# Sequence changes in a minibinder against a 4-fold beta flower domain protein

The target was a 4-fold beta flower domain-containing protein from the Patescibacteria group.

Target sequence: MAEIEKQINNKNSFFYRSNGYYLGFIKDGFLFDPNGIYLGWLEGKFVWDKRGFFRGVLTSIEDKNYILLEKFSILPTPRSPKTANNVAPLDPPPNIRPINLPVDIVDGFE

Starting binder sequence: MSDRERFLEYVAQYIRYLAQHPGFTEELNEEVIEIAAEVLETSSTAQERYRKFREAIRRSPRYRALRRAVREARRASQ

The two are predicted to dock like this:
Amino acid sequence: MAEIEKQINNKNSFFYRSNGYYLGFIKDGFLFDPNGIYLGWLEGKFVWDKRGFFRGVLTSIEDKNYILLEKFSILPTPRSPKTANNVAPLDPPPNIRPINLPVDIVDGFE
Amino acid sequence: MSDRERFLEYVAQYIRYLAQHPGFTEELNEEVIEIAAEVLETSSTAQERYRKFREAIRRSPRYRALRRAVREARRASQ
């Protein structure tokens, strides 16, 4: 039971680029790359990078998470940086099938 | 990093996102830089810089024209 719940929680924490590549995971409201290197944090669905600049909205498409940005939106005012330590990486999930984004939507992390 | 440098980094990030669209022009790029320069010269606080910059971009005829073109392209692609 605890192992199954842990596997479900890990699955729900992963996020991807629109090209289907595994981009990282979320732990305790912080985002990390596949190697556990700190990338930024969540406030609700809004993602801020470690320098406090807006990177996009955490968005679920076909039960997969992405960090997406409307490229013509006027960017919100940066936040004061929030710090976190790097963590141990999770076991990586496989890459997934690419998705098509609307013409004005891009991945927030390159 | 100083508040001035953070503002300029914000402007640079904004330009990088705008530049991904094929309708982005050198004229719009120059206008964004001119707005940033005017805001730096006329603003007393960091928060005033961001507010004035965002307001000036929102009013820009070139920016507004680009937004309309993008909305029309999105609508046509649905």

All structures and binding outcomes here are computational predictions, and none came from an assay.

## 1. R67L

R67L made no real difference to the calculation, so the starting design remained the parent sequence, the best so far and the basis for the next comparison. On binder helix 4, both arginine and leucine lay against target F72, suggesting that this contact did not need a positive charge.

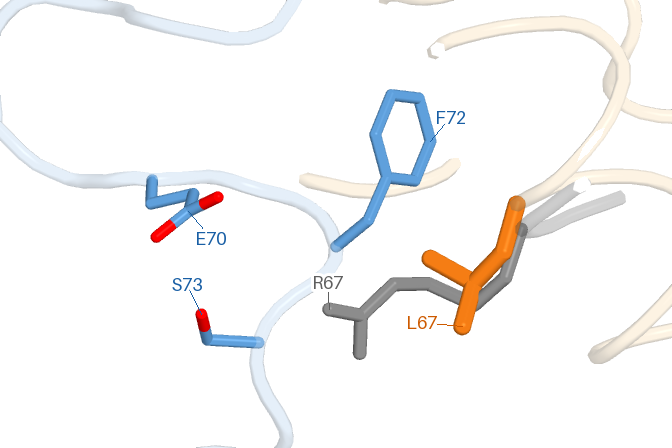
R67L beside target E70, F72 and S73, with the old side chain in gray, the new one in orange and target residues in blue. Each close-up shows one of several predicted models, with close polar atoms joined by dashes; a bond that most other predictions lack is treated as absent in the text.

## 2. Y10V

The calculation disfavored Y10V, and it was dropped. From helix 1, tyrosine had hydrogen-bonded to the backbone of target L75 and rested against target L75 and P78. The variant could not be placed reliably on the target, plausibly because valine has neither the reach nor the hydroxyl for those contacts.

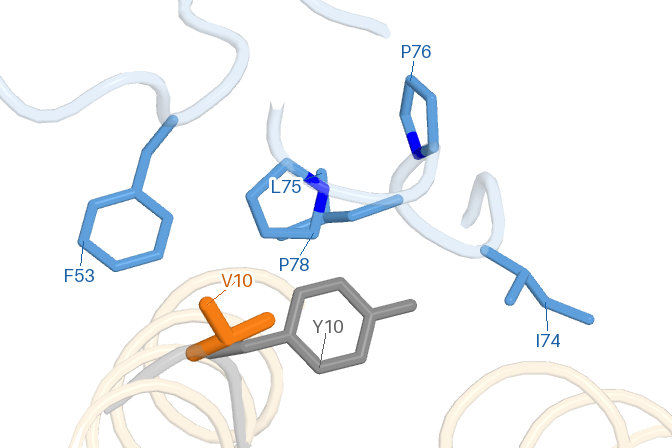
Y10V laid onto the parent's pose, with target F53, I74, L75, P76 and P78.

## 3. R54E/L66Y

R54E/L66Y was disfavored and discarded. Binder R54 on helix 3 had contacted target I74, while binder L66 on helix 4 had met target F72. No dependable binding arrangement emerged for the variant. Either the charge reversal or the bulkier ring could have disturbed the fit around this target loop.

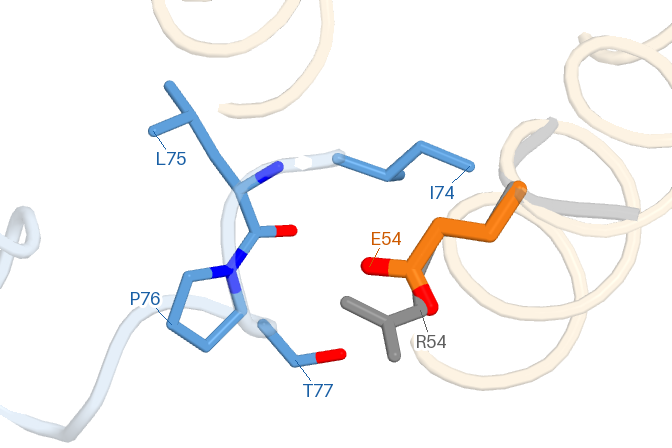
R54E laid onto the parent's pose, near target I74, L75, P76 and T77.

## 4. E9N/Y14W

The helix 1 pair E9N/Y14W was disfavored, leaving the parent sequence in place. Binder E9 had touched target F53 and formed a salt bridge with target R51, and binder Y14 had covered target I74 and L75. The variant's placement was uncertain, so crowding by tryptophan and loss of the charge pair remained only possible explanations.

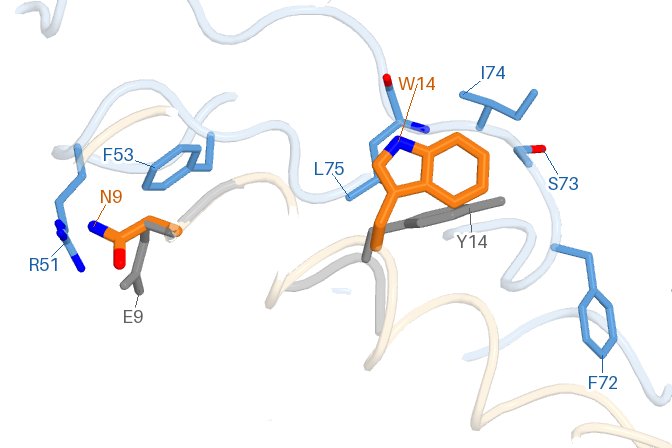
E9N/Y14W laid onto the parent's pose, with target R51, F53 and F72 through L75.

## 5. Y17R/S77Q

Y17R/S77Q was favored by the calculation and became the parent sequence. On helix 1, arginine kept tyrosine's contacts with target L69 and L75 but lost its hydrogen bond to the backbone of target G108. On helix 4, glutamine reached target V103, whereas serine had had no lasting partner.

Binder Q13 also lost its contact with target L75 and its hydrogen bond to the target F54 backbone, and binder H21 left target K71. These contacts did not readily explain the gain, and neither change could be credited alone.

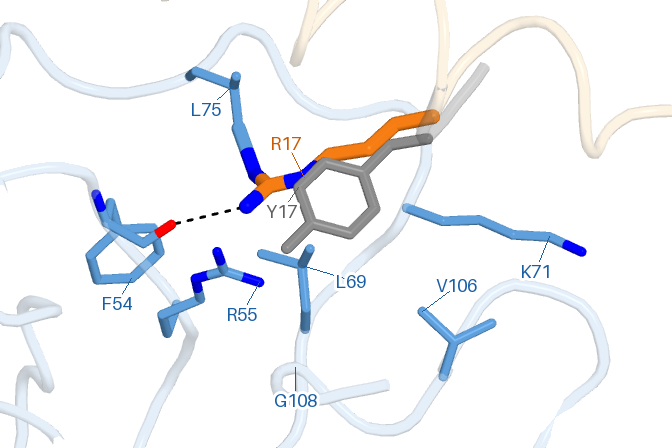
Y17R among target F54, R55, L69, K71, L75, V106 and G108.

## 6. M1D

M1D was neither favored nor disfavored and was not kept. The binder's N-terminal methionine had only grazed target R51, and aspartate found no consistent partner despite its complementary charge.

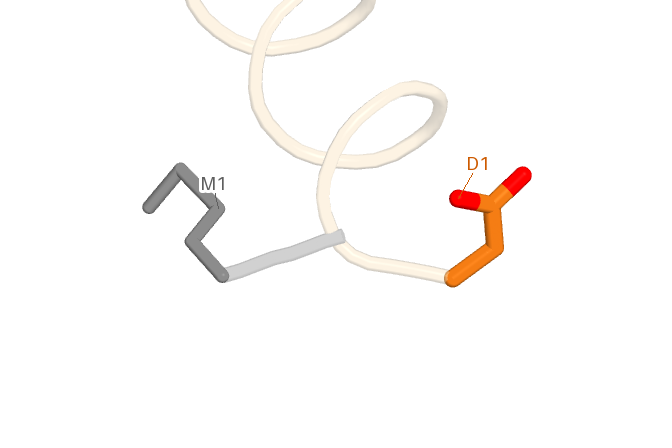
M1D, with the old binder laid onto the new pose and no target residue close enough to draw.

## 7. I57K

The calculation strongly disfavored I57K, which was discarded. Isoleucine on helix 3 had sat against target I74, and with lysine there was no trustworthy model of the complex. The likely cost was putting a charge into a hydrophobic contact, where it would be poorly solvated.

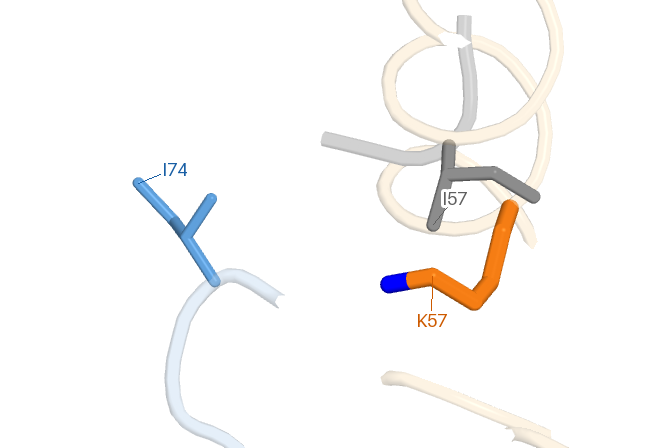
I57K next to target I74.

## 8. Q20D

Q20D was favored and joined the parent sequence. Glutamine on helix 1 had only brushed target K71 and V106, whereas aspartate settled against that lysine and formed a salt bridge, a plausible source of the gain. Binder R17 also picked up target K71, while binder R67 lost contact with target F72.

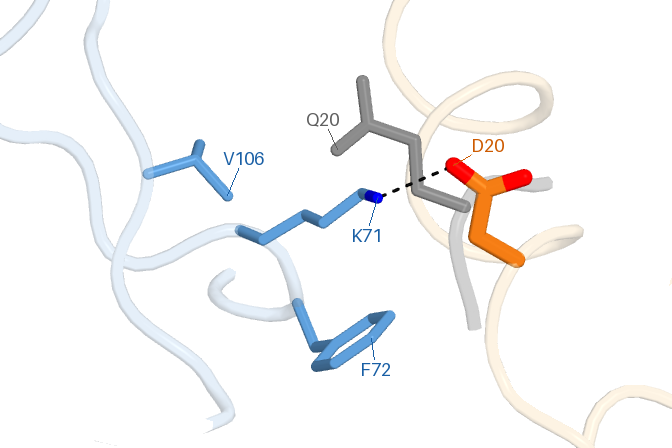
Q20D with target K71, F72 and V106.

## 9. I57L

The calculation favored I57L, and it was carried forward. Leucine met target I74 as isoleucine had. Given the lysine result, the site appeared to prefer a nonpolar side chain, with leucine's branching perhaps fitting better or suiting the helix.

Elsewhere, binder Q13 regained target L75 and binder Y63 came against target F72. Binder Y14 exchanged its contact with target I74 for a hydrogen bond to the target L75 backbone. The salt bridge from binder D20 disappeared, so this gain did not depend on it.

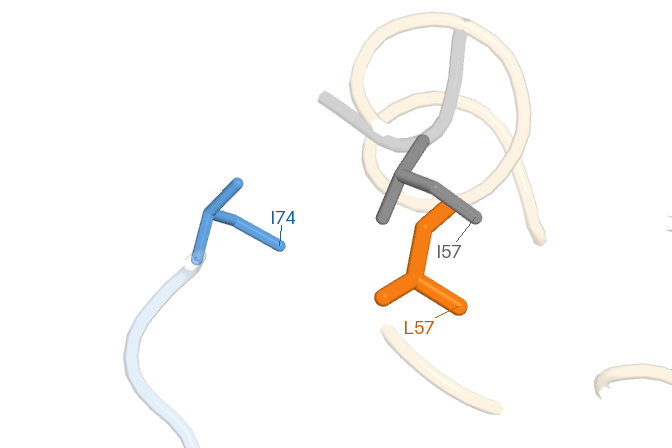
I57L next to target I74.

## 10. Q13G

Q13G was heavily disfavored and was dropped. In the parent sequence, this helix 1 glutamine lay against target F53 and L75 and hydrogen-bonded to the target F54 backbone. Glycine retained none of that, and its flexibility may also have weakened the helix. Binder Y14 recovered target I74, while binder Y63 lost its packing against target F72.

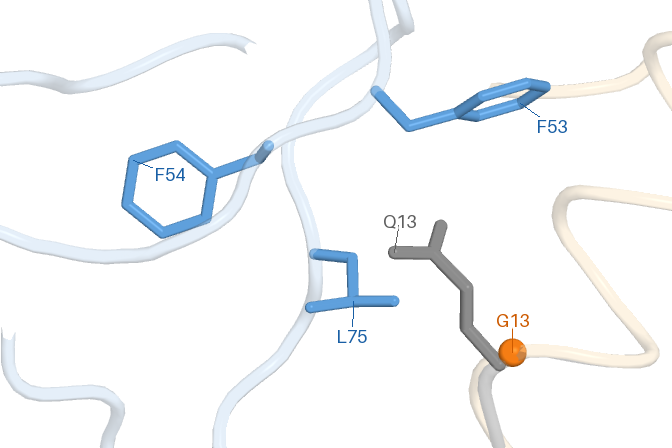
Q13G with target F53, F54 and L75.

## 11. R4E

The calculation was indifferent to R4E, so the parent sequence stood. Neither residue at this helix 1 position engaged the target consistently, which probably explains why a charge reversal was tolerated.

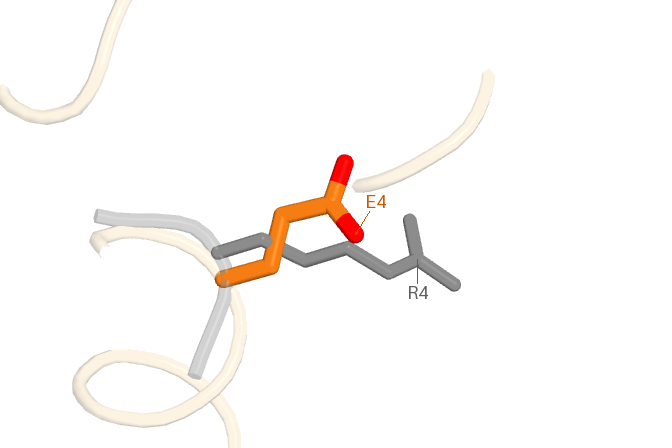
R4E, with no target residue near enough to show.

## 12. Q77W

Q77W came out level with the parent sequence and was not adopted. Glutamine had touched target V103 and hydrogen-bonded to its backbone. Tryptophan gave up that bond but spread across target P102 and V103. This could have been an even trade, or the position may have contributed little.

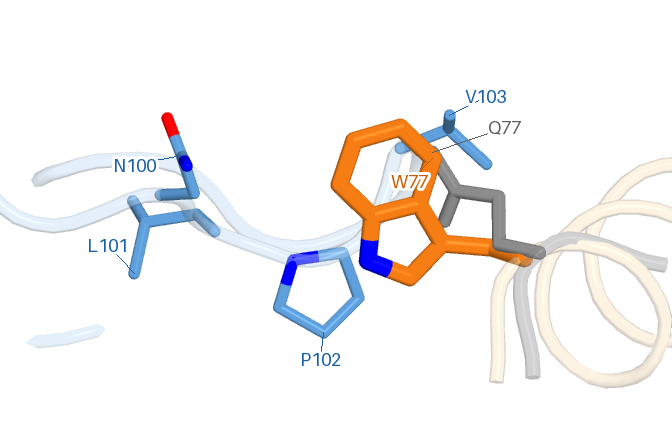
Q77W alongside target N100, L101, P102 and V103.

## 13. Q13R/Q77F

Q13R/Q77F was strongly disfavored and set aside. Binder R13 kept the contact with target F53 and formed a salt bridge with target D49, but it lost glutamine's backbone hydrogen bond and sat near the like charges of target R51 and R55. Binder F77 made no lasting contact. The hydrogen bond from binder Y14 to target L75 also went, as did the packing of binder Y63 against target F72.

Since position 77 had tolerated tryptophan, arginine was the likelier cause, although it was not tested alone.

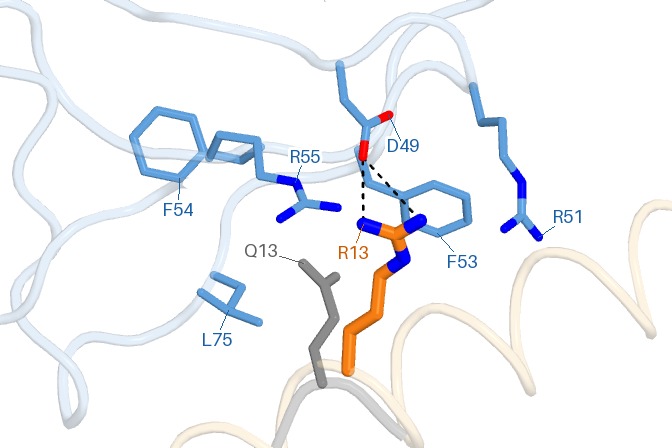
Q13R among target D49, R51, F53, F54, R55 and L75.

## 14. E9Q

E9Q left the prediction essentially unchanged and was not retained. Both side chains rested against target F53. The starting design's salt bridge to target R51 was already absent from the parent sequence, so removing the charge presumably cost little.

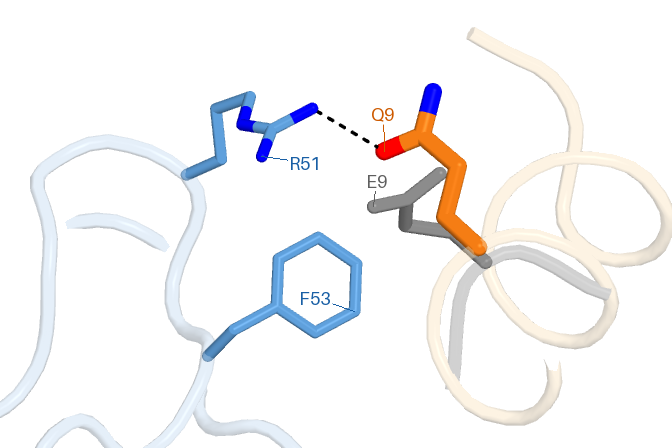
E9Q beside target R51 and F53.

## 15. Y14Q

Y14Q was favored by the calculation and entered the parent sequence. Glutamine preserved tyrosine's packing and backbone hydrogen bond at target L75 and added a bond to the target S73 backbone. An amide can both donate and accept hydrogen bonds, which may suit this loop's exposed backbone better than a large ring does.

Binder D20 regained its salt bridge with target K71, and binder R54 moved its hydrogen bond from target T77 to the target L75 backbone. Packing was lost between binder Q13 and target L75, and between binder Y63 and target F72.

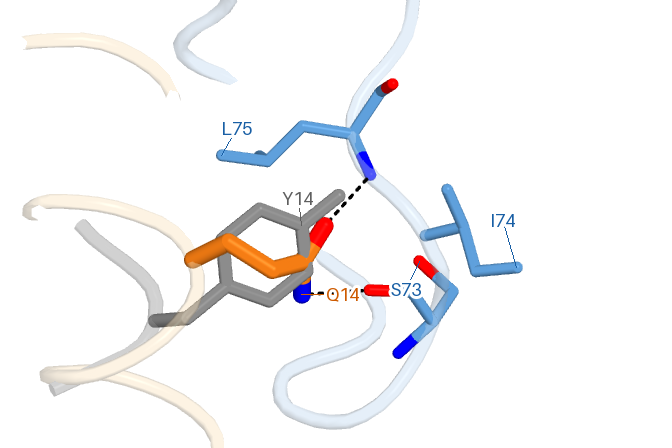
Y14Q with target S73, I74 and L75.

## 16. L57M

The calculation had no clear preference about L57M, so leucine stayed. Methionine maintained the contact with target I74, and binder R17 gained one with target K71. The result fitted a site that accepts more than one nonpolar shape.

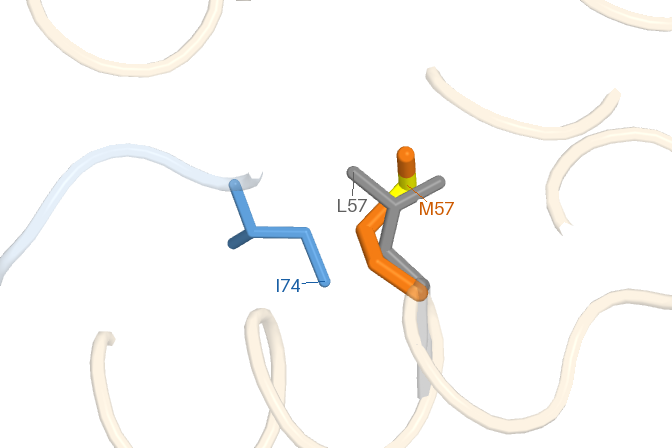
L57M next to target I74.

## 17. Q47E/R74P

Q47E/R74P was disfavored and went no further. On helix 3, position 47 only skimmed the target near T77 before and after the change. On helix 4, binder R74 had contacted target P102 and formed a salt bridge with target D104, and proline did neither.

Binder R67 and Q77 lost hydrogen bonds to the backbones of target F72 and L101, respectively, and binder R54 switched back to target T77. The lost salt bridge and proline's tendency to disrupt helices made R74P the likelier cause, though the two changes were not separated.

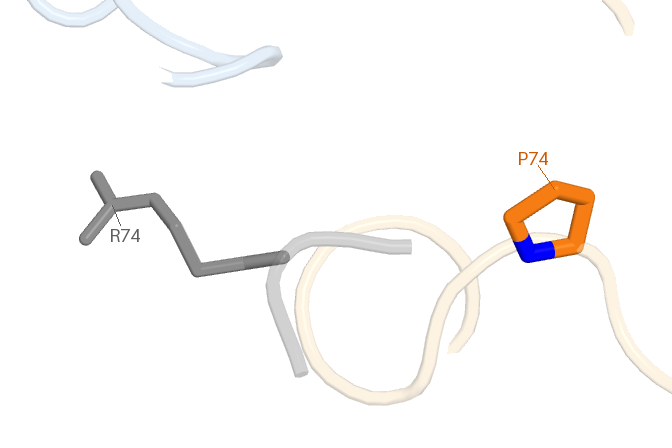
R74P, with the old binder laid onto the new pose and no target residue within drawing range.

## 18. Q77S

Q77S was a neutral change in the calculation, and glutamine was kept. It had hydrogen-bonded to the backbones of target L101 and V103 and lain against target P102 and V103, while serine scarcely reached the valine. Those contacts apparently added little. This hinted that Y17R mattered more in variant 5, although the surrounding sequence had since changed.

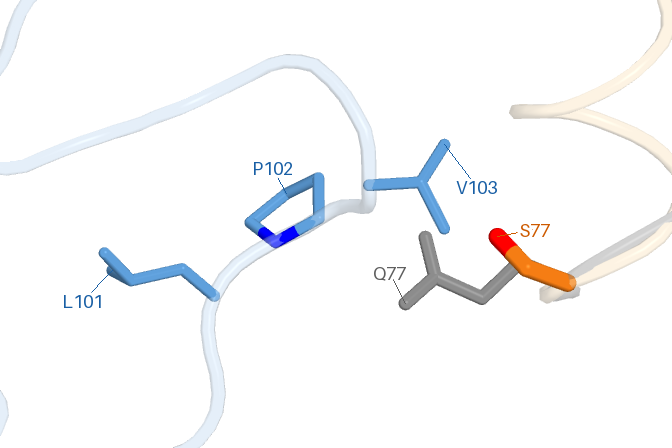
Q77S alongside target L101, P102 and V103.

## The best design and what the predictions favored

The best design carried Y14Q/Y17R/Q20D/I57L/S77Q. The calculation strongly favored it over the starting design, and its interface was predicted with confidence.

Final binder sequence: MSDRERFLEYVAQQIRRLADHPGFTEELNEEVIEIAAEVLETSSTAQERYRKFREALRRSPRYRALRRAVREARRAQQ

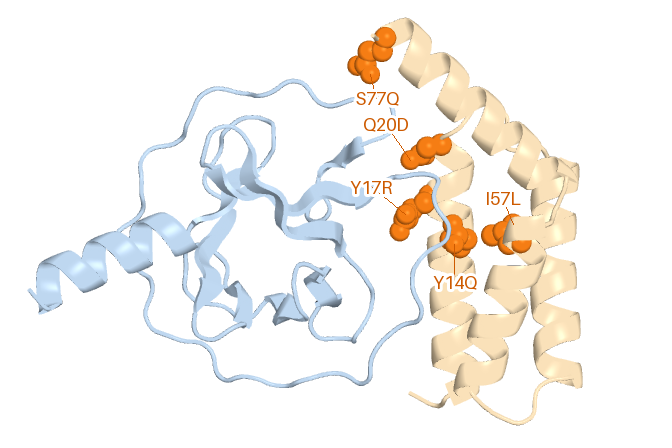
The whole final complex, with the target in pale blue, the binder in pale orange and side chains that differ from the start as orange spheres.

The predictions favored a binder that surrounded the target loop from K71 to P78, covering its nonpolar side chains and hydrogen-bonding to its backbone. On binder helix 1, that meant tyrosine at 10 and neutral amides at 13 and 14. Aspartate was favored at 20, opposite target K71, and arginine at 17 was favored as part of a pair.

On binder helix 3, position 57 called for a nonpolar side chain against target I74, preferably leucine or methionine. Keeping binder R54 by target I74, binder L66 by target F72 and binder R74 by target D104 was also supported, though only by paired changes. Binder positions 1, 4, 9, 67 and 77 tolerated the single changes tried.

The changes to avoid, according to the predictions, were lysine at binder position 57, glycine at 13 and valine at 10. Paired changes also cautioned against a positive charge at 13, tryptophan at 14 and proline at 74.